Designing a minibinder for a Brevibacterium AbiEii toxin

The target is the nucleotidyl transferase AbiEii toxin of a Type IV toxin-antitoxin system from Brevibacterium.

Target sequence: MSSRFGFGALQPVELIDLEYQIAQKIHALTDPDYSRAHDLVDLQLLWAAEPELDSVREFCVRTFNFRRAQEWPPVPLRPMDDWEPAYNLSREETEIDGDSLVLADIGSAREWLTQIITSINAAAVT

Starting binder sequence: QFALVYSGKTIDSIDELDDSSIATLIGVLYVQLRDLLDGDYDDDDDDDSSSSADTIDSLISLFYQLVRKAGDGKSESQLRSLERRRARVLSSS

Predicted structure:
């Protein structure tokens, strides 16, 4: 261990629970009083880490029950056509060269959101 | 030595990560750090800085290491954005 060249020992680093953060984003995206296009971009980045669907579902149900702004599952989704300029700006900020983790078309992203909500809701046994 | 835990996964070293994993982690960390620094949680019961400044600093240090491994300009711009946000939070506390 070379103490003369820069680093101290790395410490354990604790992230926010991925599935919890995904549930928070889904609730924000579907709240009739709040909607931010960057949350849709953010959600796609988080989804690439392959969350556990049953855990996401548990957090979604708990979050929606706690907030009481809308019911789980929140389908059908409202229109998002007016988000396109903000969505494109957020997508450009977050894209990593080489591969796009974020869908280029907001209509495709809205359809994708419907599909993952359906998949999440289907994950539970009961 | 370094350990990262999220979603039940433990990551001991970034040197063993492939390019796809690095890109995924950069995306996840950017979102989490931005949300932590902006205070954009919908949880009204926990509006303070219960996430310690040491935790945020450790996450930014990890993000810096990942940006260096990726070697692309967009992730460097994201790092600068996170650093400006951190400075803003510190100056307002």
């Amino acid at each position: 261990m070379s103490s003369r060249f820069g680093f101290g020992a790395l410490q354990p680093v604790e992230l926010i629970d991925l599935e919890y953060q995904i549930a928070q984003k889904i609730h924000a995206l579907t709240d009739p009083d709040y909607s931010r296009a960057h949350d849709l971009v953010d959600l796609q980045l988080l989804w690439a880490a392959e969350p556990e669907l049953d855990s996401v579902r548990e957090f979604c149900v708990r979050t929606f029950n706690f907030r009481r702004a809308q019911e789980w599952p929140p389908v059908p989704l409202r229109p998002m056509d007016d988000w396109e300029p903000a969505y494109n700006l957020s997508r450009e900020e977050t894209e990593i060269d080489g591969d796009s983790l974020v869908l280029a078309d907001i209509g495709s992203a809205r359809e994708w959101l419907t599909q993952i909500i359906t998949s999440i809701n289907a994950a539970a046994v009961t | 030595q370094f350990a990262l835990v999220y979603s039940g996964k433990t990551i001991d070293s970034i040197d063993e990560l492939d390019d796809s994993s690095i890109a995924t982690l950069i995306g996840v960390l950017y979102v989490q750090l931005r949300d932590l620094l902006d205070g954009d949680y919908d949880d009204d019961d926990d509006d303070d800085s219960s996430s310690s400044a040491d935790t945020i600093d450790s996450l930014i240090s990890l993000f810096y290491q990942l940006v260096r491994k990726a070697g692309d300009g967009k992730s460097e711009s994201q790092l600068r954005s996170l650093e400006r946000r951190r400075a803003r939070v510190l100056s307002s506390s």

All structures here, and all verdicts on whether a change strengthens, weakens or maintains binding, come from computation rather than measurement.

1. What does A3L/V31T do to the starting binder? Result: Predicted affinity falls, so the starting design remains the parent sequence. In the binder's first helix, V31 touches target D42, L45 and L46, whereas T31 keeps only D42. Binder L3 preserves a backbone hydrogen bond to target V13 and adds contact with P12. Polar threonine probably suits the two leucines poorly, though neither replacement is tested alone.

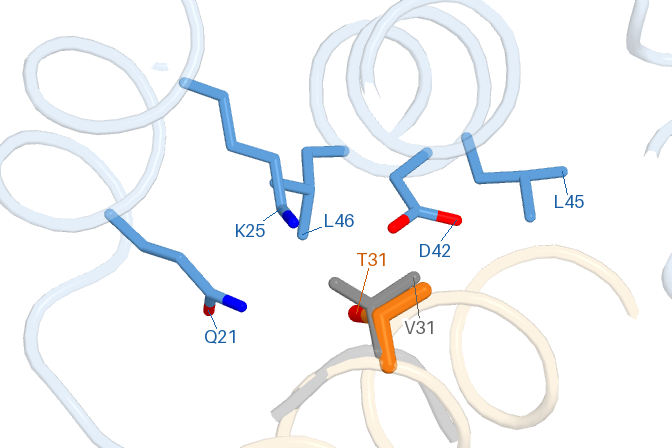
V31T near target Q21, K25, D42, L45 and L46, with the old side chain gray, the new one orange and target residues blue. These views use one predicted model apiece and draw its polar contacts as dashes; the discussion ignores those that don't recur across predictions.

2. How does K74A/Q78I, in the third helix, fare? Result: The pair is predicted to be tolerated, without benefit, and is not kept. The binder gives up K74's contact with target E95 and Q78's hydrogen bond to the target E93 backbone. Both new side chains meet target I96, so nonpolar contact may offset the polar losses.

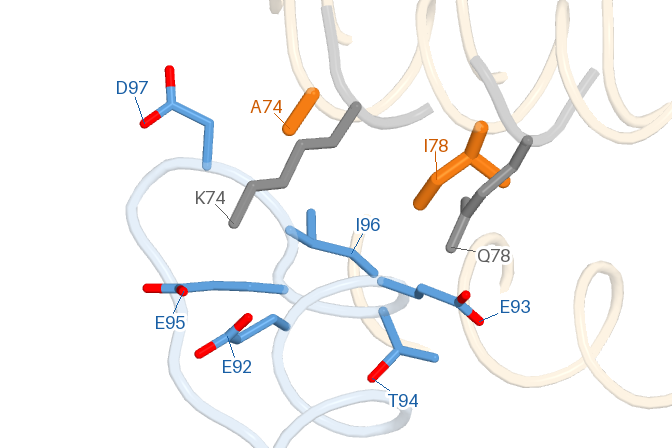
K74A/Q78I beside target residues E92 through D97.

3. What follows from Y30L/T55I, in the first and second helices? Result: Predicted binding is about the same, and the parent sequence stays. Binder L30 rests against target T94 as the tyrosine does, suggesting that this contact needs no aromatic ring. Binder position 55 only grazes target E14 with either side chain.

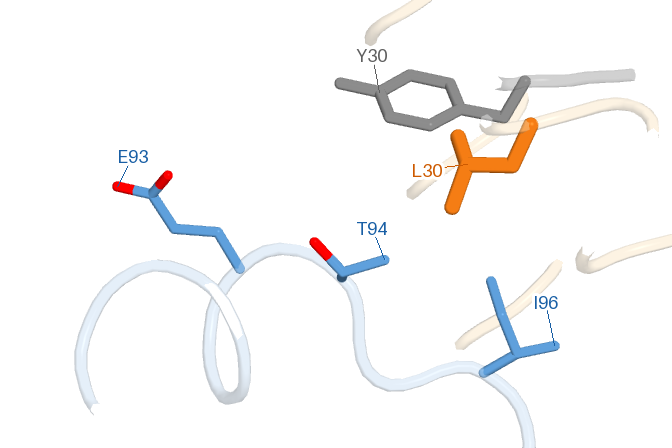
Y30L with target E93, T94 and I96.

4. What is the effect of A23K/S49F? Result: This candidate is predicted to bind more tightly and becomes the parent sequence. In the first helix, binder A23 contacts only target I96. The longer, positive lysine also reaches target L101 and D99, forming a salt bridge with D99 and a hydrogen bond to its backbone. In a binder loop, F49 brushes target E14, where serine has no steady contact. Charge pairing is a plausible contributor, but the replacements are not separated.

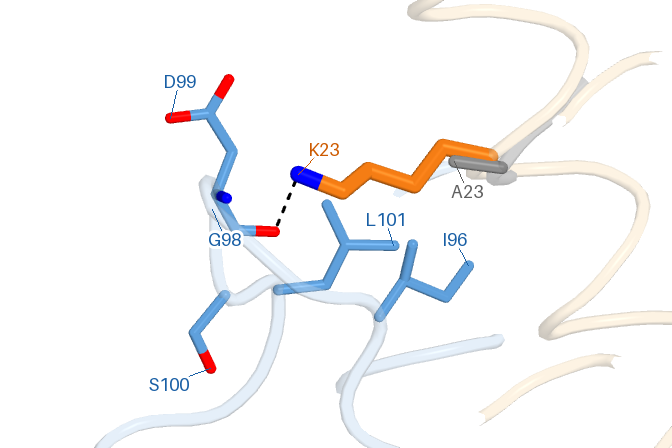
A23K alongside target I96, G98, D99, S100 and L101.

5. How does the second helix respond to S58R/A70K? Result: The modelled interaction gets stronger, and both replacements join the parent sequence. Binder S58 scarcely reaches target Q11 and V13, whereas R58 hydrogen-bonds to the Q11 backbone and lies against V13. Binder K70 makes a marginal contact with target I96 that alanine lacks. The backbone bonds from binder V5 to target V13 and L15, present at the start, also return. Arginine's reach may help secure this target loop, though the gain belongs to the pair.

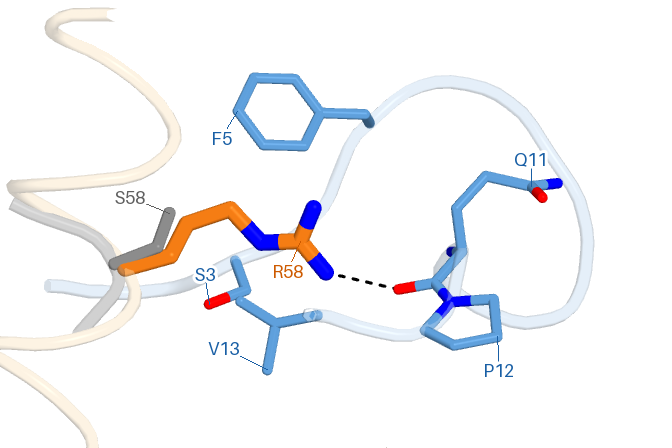
S58R with target S3, F5, Q11, P12 and V13.

6. What happens with A3V/V5I, near the binder's N-terminus? Result: The pair is predicted to impair binding and is dropped. Binder V3 keeps alanine's contacts with target P12 and V13. In the first strand, however, I5 loses valine's backbone hydrogen bonds to target V13 and L15. Extra bulk may keep the two backbones from aligning.

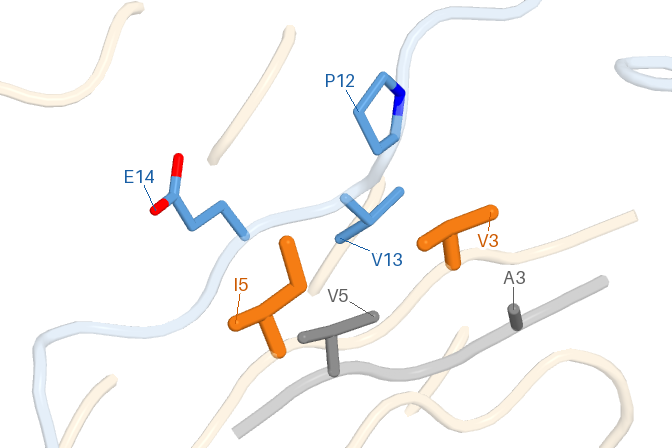
A3V/V5I next to target P12, V13 and E14.

7. Where does L4I/G27N, in the first strand and first helix, lead? Result: This candidate is predicted to bind more weakly than the parent sequence. Binder I4 retains leucine's contact with target L15, and N27 hydrogen-bonds to the backbone of target L45, which glycine only skims. Yet the binder shifts, losing links to target E19, E50 and I96 while its Y6 finds new ones. A side chain at position 27 may crowd a close fit.

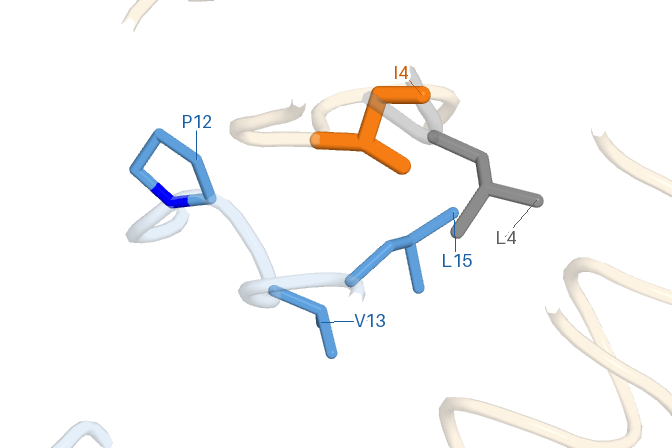
L4I with target P12, V13 and L15.

8. What does A3V/G27N produce? Result: Predicted affinity falls sharply, and the parent sequence stands. Binder N27 presses against target L45 and the pose moves, while V3 loses alanine's contact with target P12 and its backbone bond to V13. Because V3 keeps both in candidate 6, valine alone seems an insufficient explanation. Both G27N candidates shift, which supports the idea of crowding without proving it.

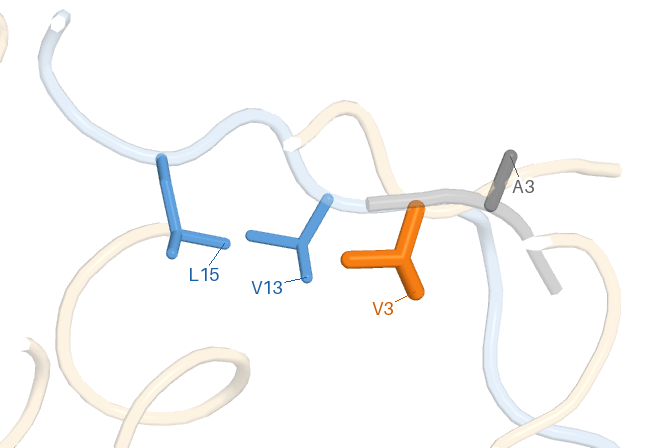
A3V near target V13 and L15, with the old binder overlaid on the new pose.

9. How do the binder's strands take Y6L/K9R? Result: The replacements are predicted to be damaging and are left behind. Binder Y6 lies against target L15 and L18, whereas L6 meets A49 instead. Binder K9 hydrogen-bonds to the target backbone at A49 and E50, but R9 finds no lasting partner despite its equal charge. Binder V5 also loses its backbone bonds, so side-chain shape may help position the strands.

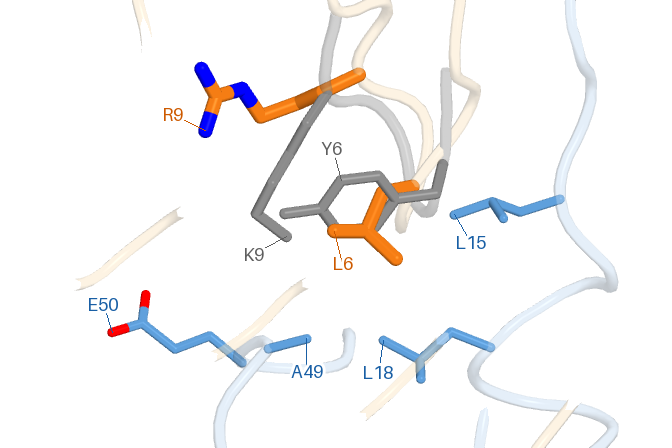
Y6L/K9R with target L15, L18, A49 and E50.

10. What comes of D48R/T55S, in a loop and the second helix? Result: The modelled interaction gets weaker, so neither is kept. Binder position 48 has no steady target contact before or after, and S55 loses only threonine's faint touch on target V13. The binder shifts and sheds links to target L15, E19 and E50, but the local contacts do not explain why.

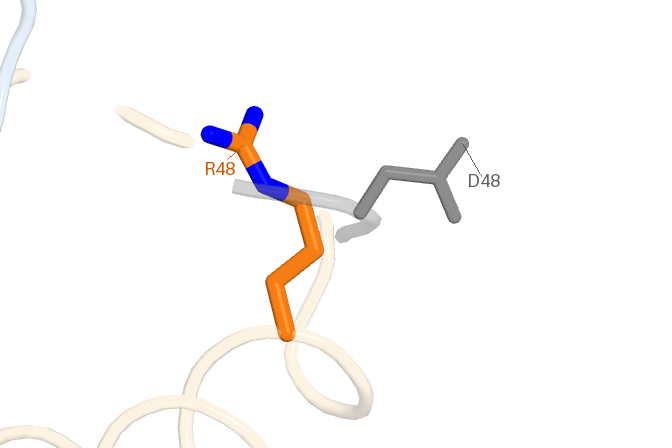
D48R, with the old binder overlaid on the new pose and no target residue near enough to draw.

11. How does V5L/K23E compare with the parent sequence? Result: It is predicted to bind much more weakly and is discarded. The binder moves, and L5 ends up loosely beside target I16 and D17, without valine's backbone bonds to V13 and L15. Binder E23 only grazes target I96, which lysine contacts firmly. Bulk at position 5 and repulsion from nearby target D99 could both contribute.

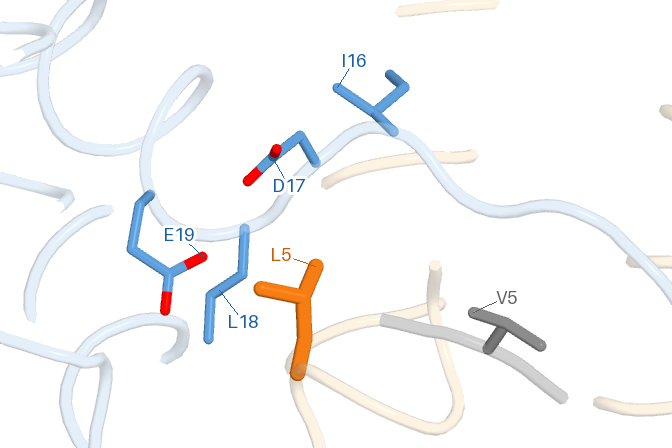
V5L near target I16, D17, L18 and E19, with the old binder superimposed on the new pose.

12. What does S7N/R34N change? Result: Predicted affinity falls, leaving the parent sequence in place. Binder loop residue S7 hydrogen-bonds to target E19, and R34 in the first helix forms a salt bridge with target D42. Neither asparagine holds a steady contact. Removing arginine ends a close approach to the like-charged target K25, but that relief apparently does not cover the losses.

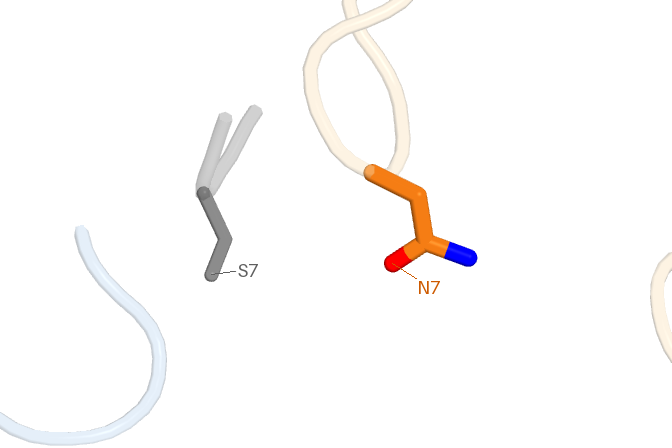
S7N, with the old binder superimposed on the new pose and no target residue within drawing range.

13. What happens when the helices carry K23I/L59F? Result: The pair is predicted to impair binding and is not adopted. Binder I23 extends lysine's contact with target I96 to D99 and L101, and F59 extends leucine's contact with target V13 to E14 and L15. Binder K9 loses its bond to target E50. The wider contacts do not explain the decline, which might reflect the missing positive charge or an awkwardly large ring.

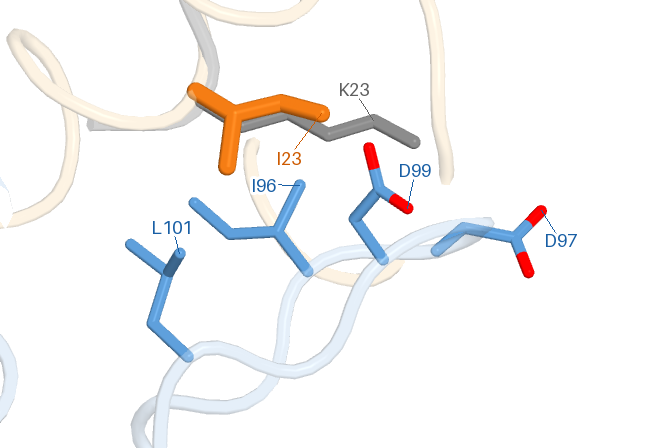
K23I among target I96, D97, D99 and L101.

14. What is the outcome of Y6H/L36D? Result: The modelled interaction gets weaker, and the parent sequence is retained. Binder H6 keeps target L18 but loses L15, while D36 in the first helix hardly reaches target I16, leucine's partner. The pose shifts, and backbone bonds to target V13 disappear. More polar side chains probably cover this hydrophobic stretch poorly.

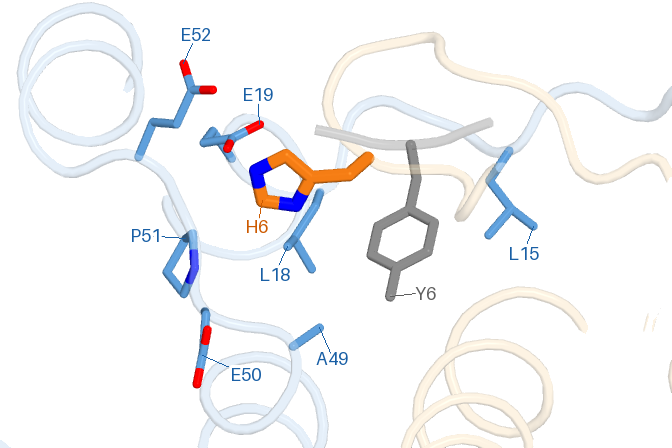
Y6H with target L15, L18, E19 and A49 through E52.

15. How does the binder handle S7R/Q32N? Result: Predicted affinity is essentially unchanged, and the pair is not carried forward. In the first helix, N32 preserves glutamine's hydrogen bonds to target Q21 and the I16 backbone, along with its packing against L15 and I16, though not against Q21. A shorter amide seems sufficient. Binder R7 forfeits serine's bond to target E19, hinting that the lost salt bridge matters more in candidate 12, although new contacts elsewhere may compensate here.

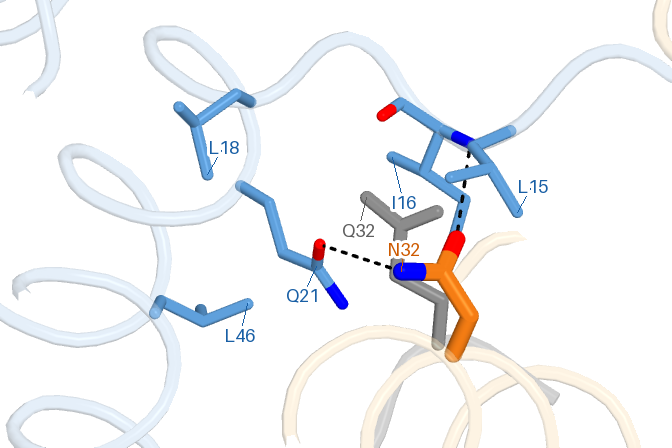
Q32N with target L15, I16, L18, Q21 and L46.

16. What does F49W/D54N bring? Result: It is predicted to be damaging and is set aside. In the parent sequence, loop residue F49 now sits against target I16 and D17, whereas W49 keeps only I16. Binder position 54, in the second helix, has no steady contact either way. The larger ring may fit less well, though links to target E19, E50 and E92 also go.

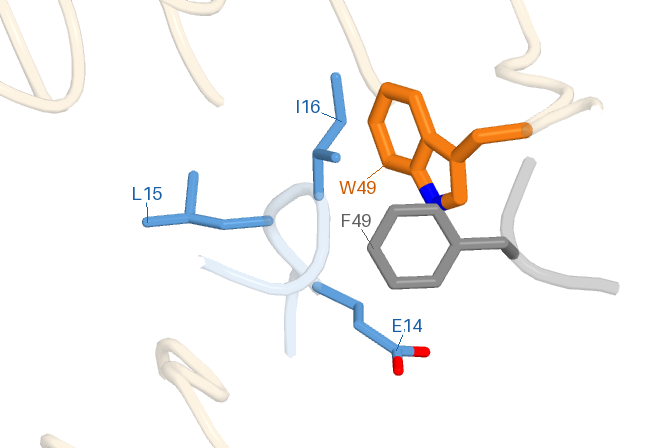
F49W near target E14, L15 and I16, with the old binder overlaid on the new pose.

17. How does Q32V/Q78H fare? Result: This candidate is predicted to bind more weakly and is not kept. Binder H78 retains glutamine's bond to the target E93 backbone and adds contact with T94. Binder V32 cannot make glutamine's hydrogen bonds to target I16 and Q21, and binder D35 also loses its bond to Q21. Since Q32N is tolerated, loss of the amide is the likelier cause.

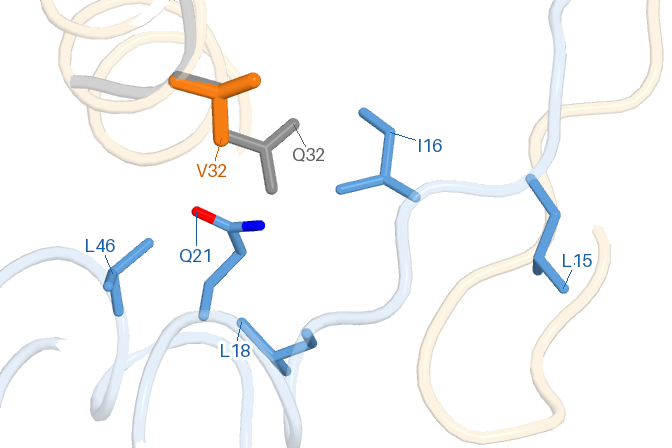
Q32V with target L15, I16, L18, Q21 and L46.

The best design overall is candidate 5, carrying A23K/S49F/S58R/A70K. It is predicted to bind far more tightly than the starting binder, with a confidently modelled interface.

Final sequence: QFALVYSGKTIDSIDELDDSSIKTLIGVLYVQLRDLLDGDYDDDDDDDFSSSADTIDRLISLFYQLVRKKGDGKSESQLRSLERRRARVLSSS

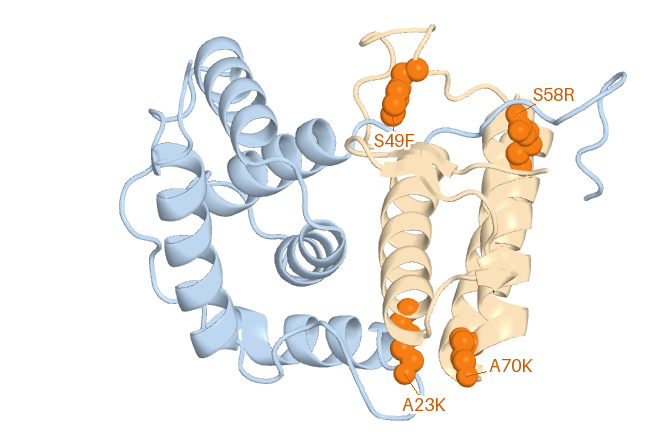
The final complex, with the target pale blue, the binder pale orange and side chains that differ from the start as orange spheres.

The predictions favor a binder that follows the target stretch from Q11 to L18 closely. Compact binder residues A3 and V5 supply backbone hydrogen bonds, R58 reaches the target Q11 backbone, and binder L4, Y6, L29, L36, F49 and L59 provide nonpolar cover.

Along the binder's first helix, they favor lysine at 23 beside target I96 and near acidic D99, glycine at 27, nonpolar valine at 31 against target L45 and L46, and an amide at 32 for target I16 and Q21. Binder R34, D35 and loop residue D40 pair with the opposite charges of target D42, K25 and R36, respectively. Binder positions 30, 74 and 78 appear more permissive.

Because the replacements come in pairs, individual cautions remain inferences. The predictions argue against extra bulk at binder positions 5, 27 and 59, tryptophan at 49, polar residues at 31 and 36, and giving up Y6, the amide at 32 or the positive charges at 23 and 34.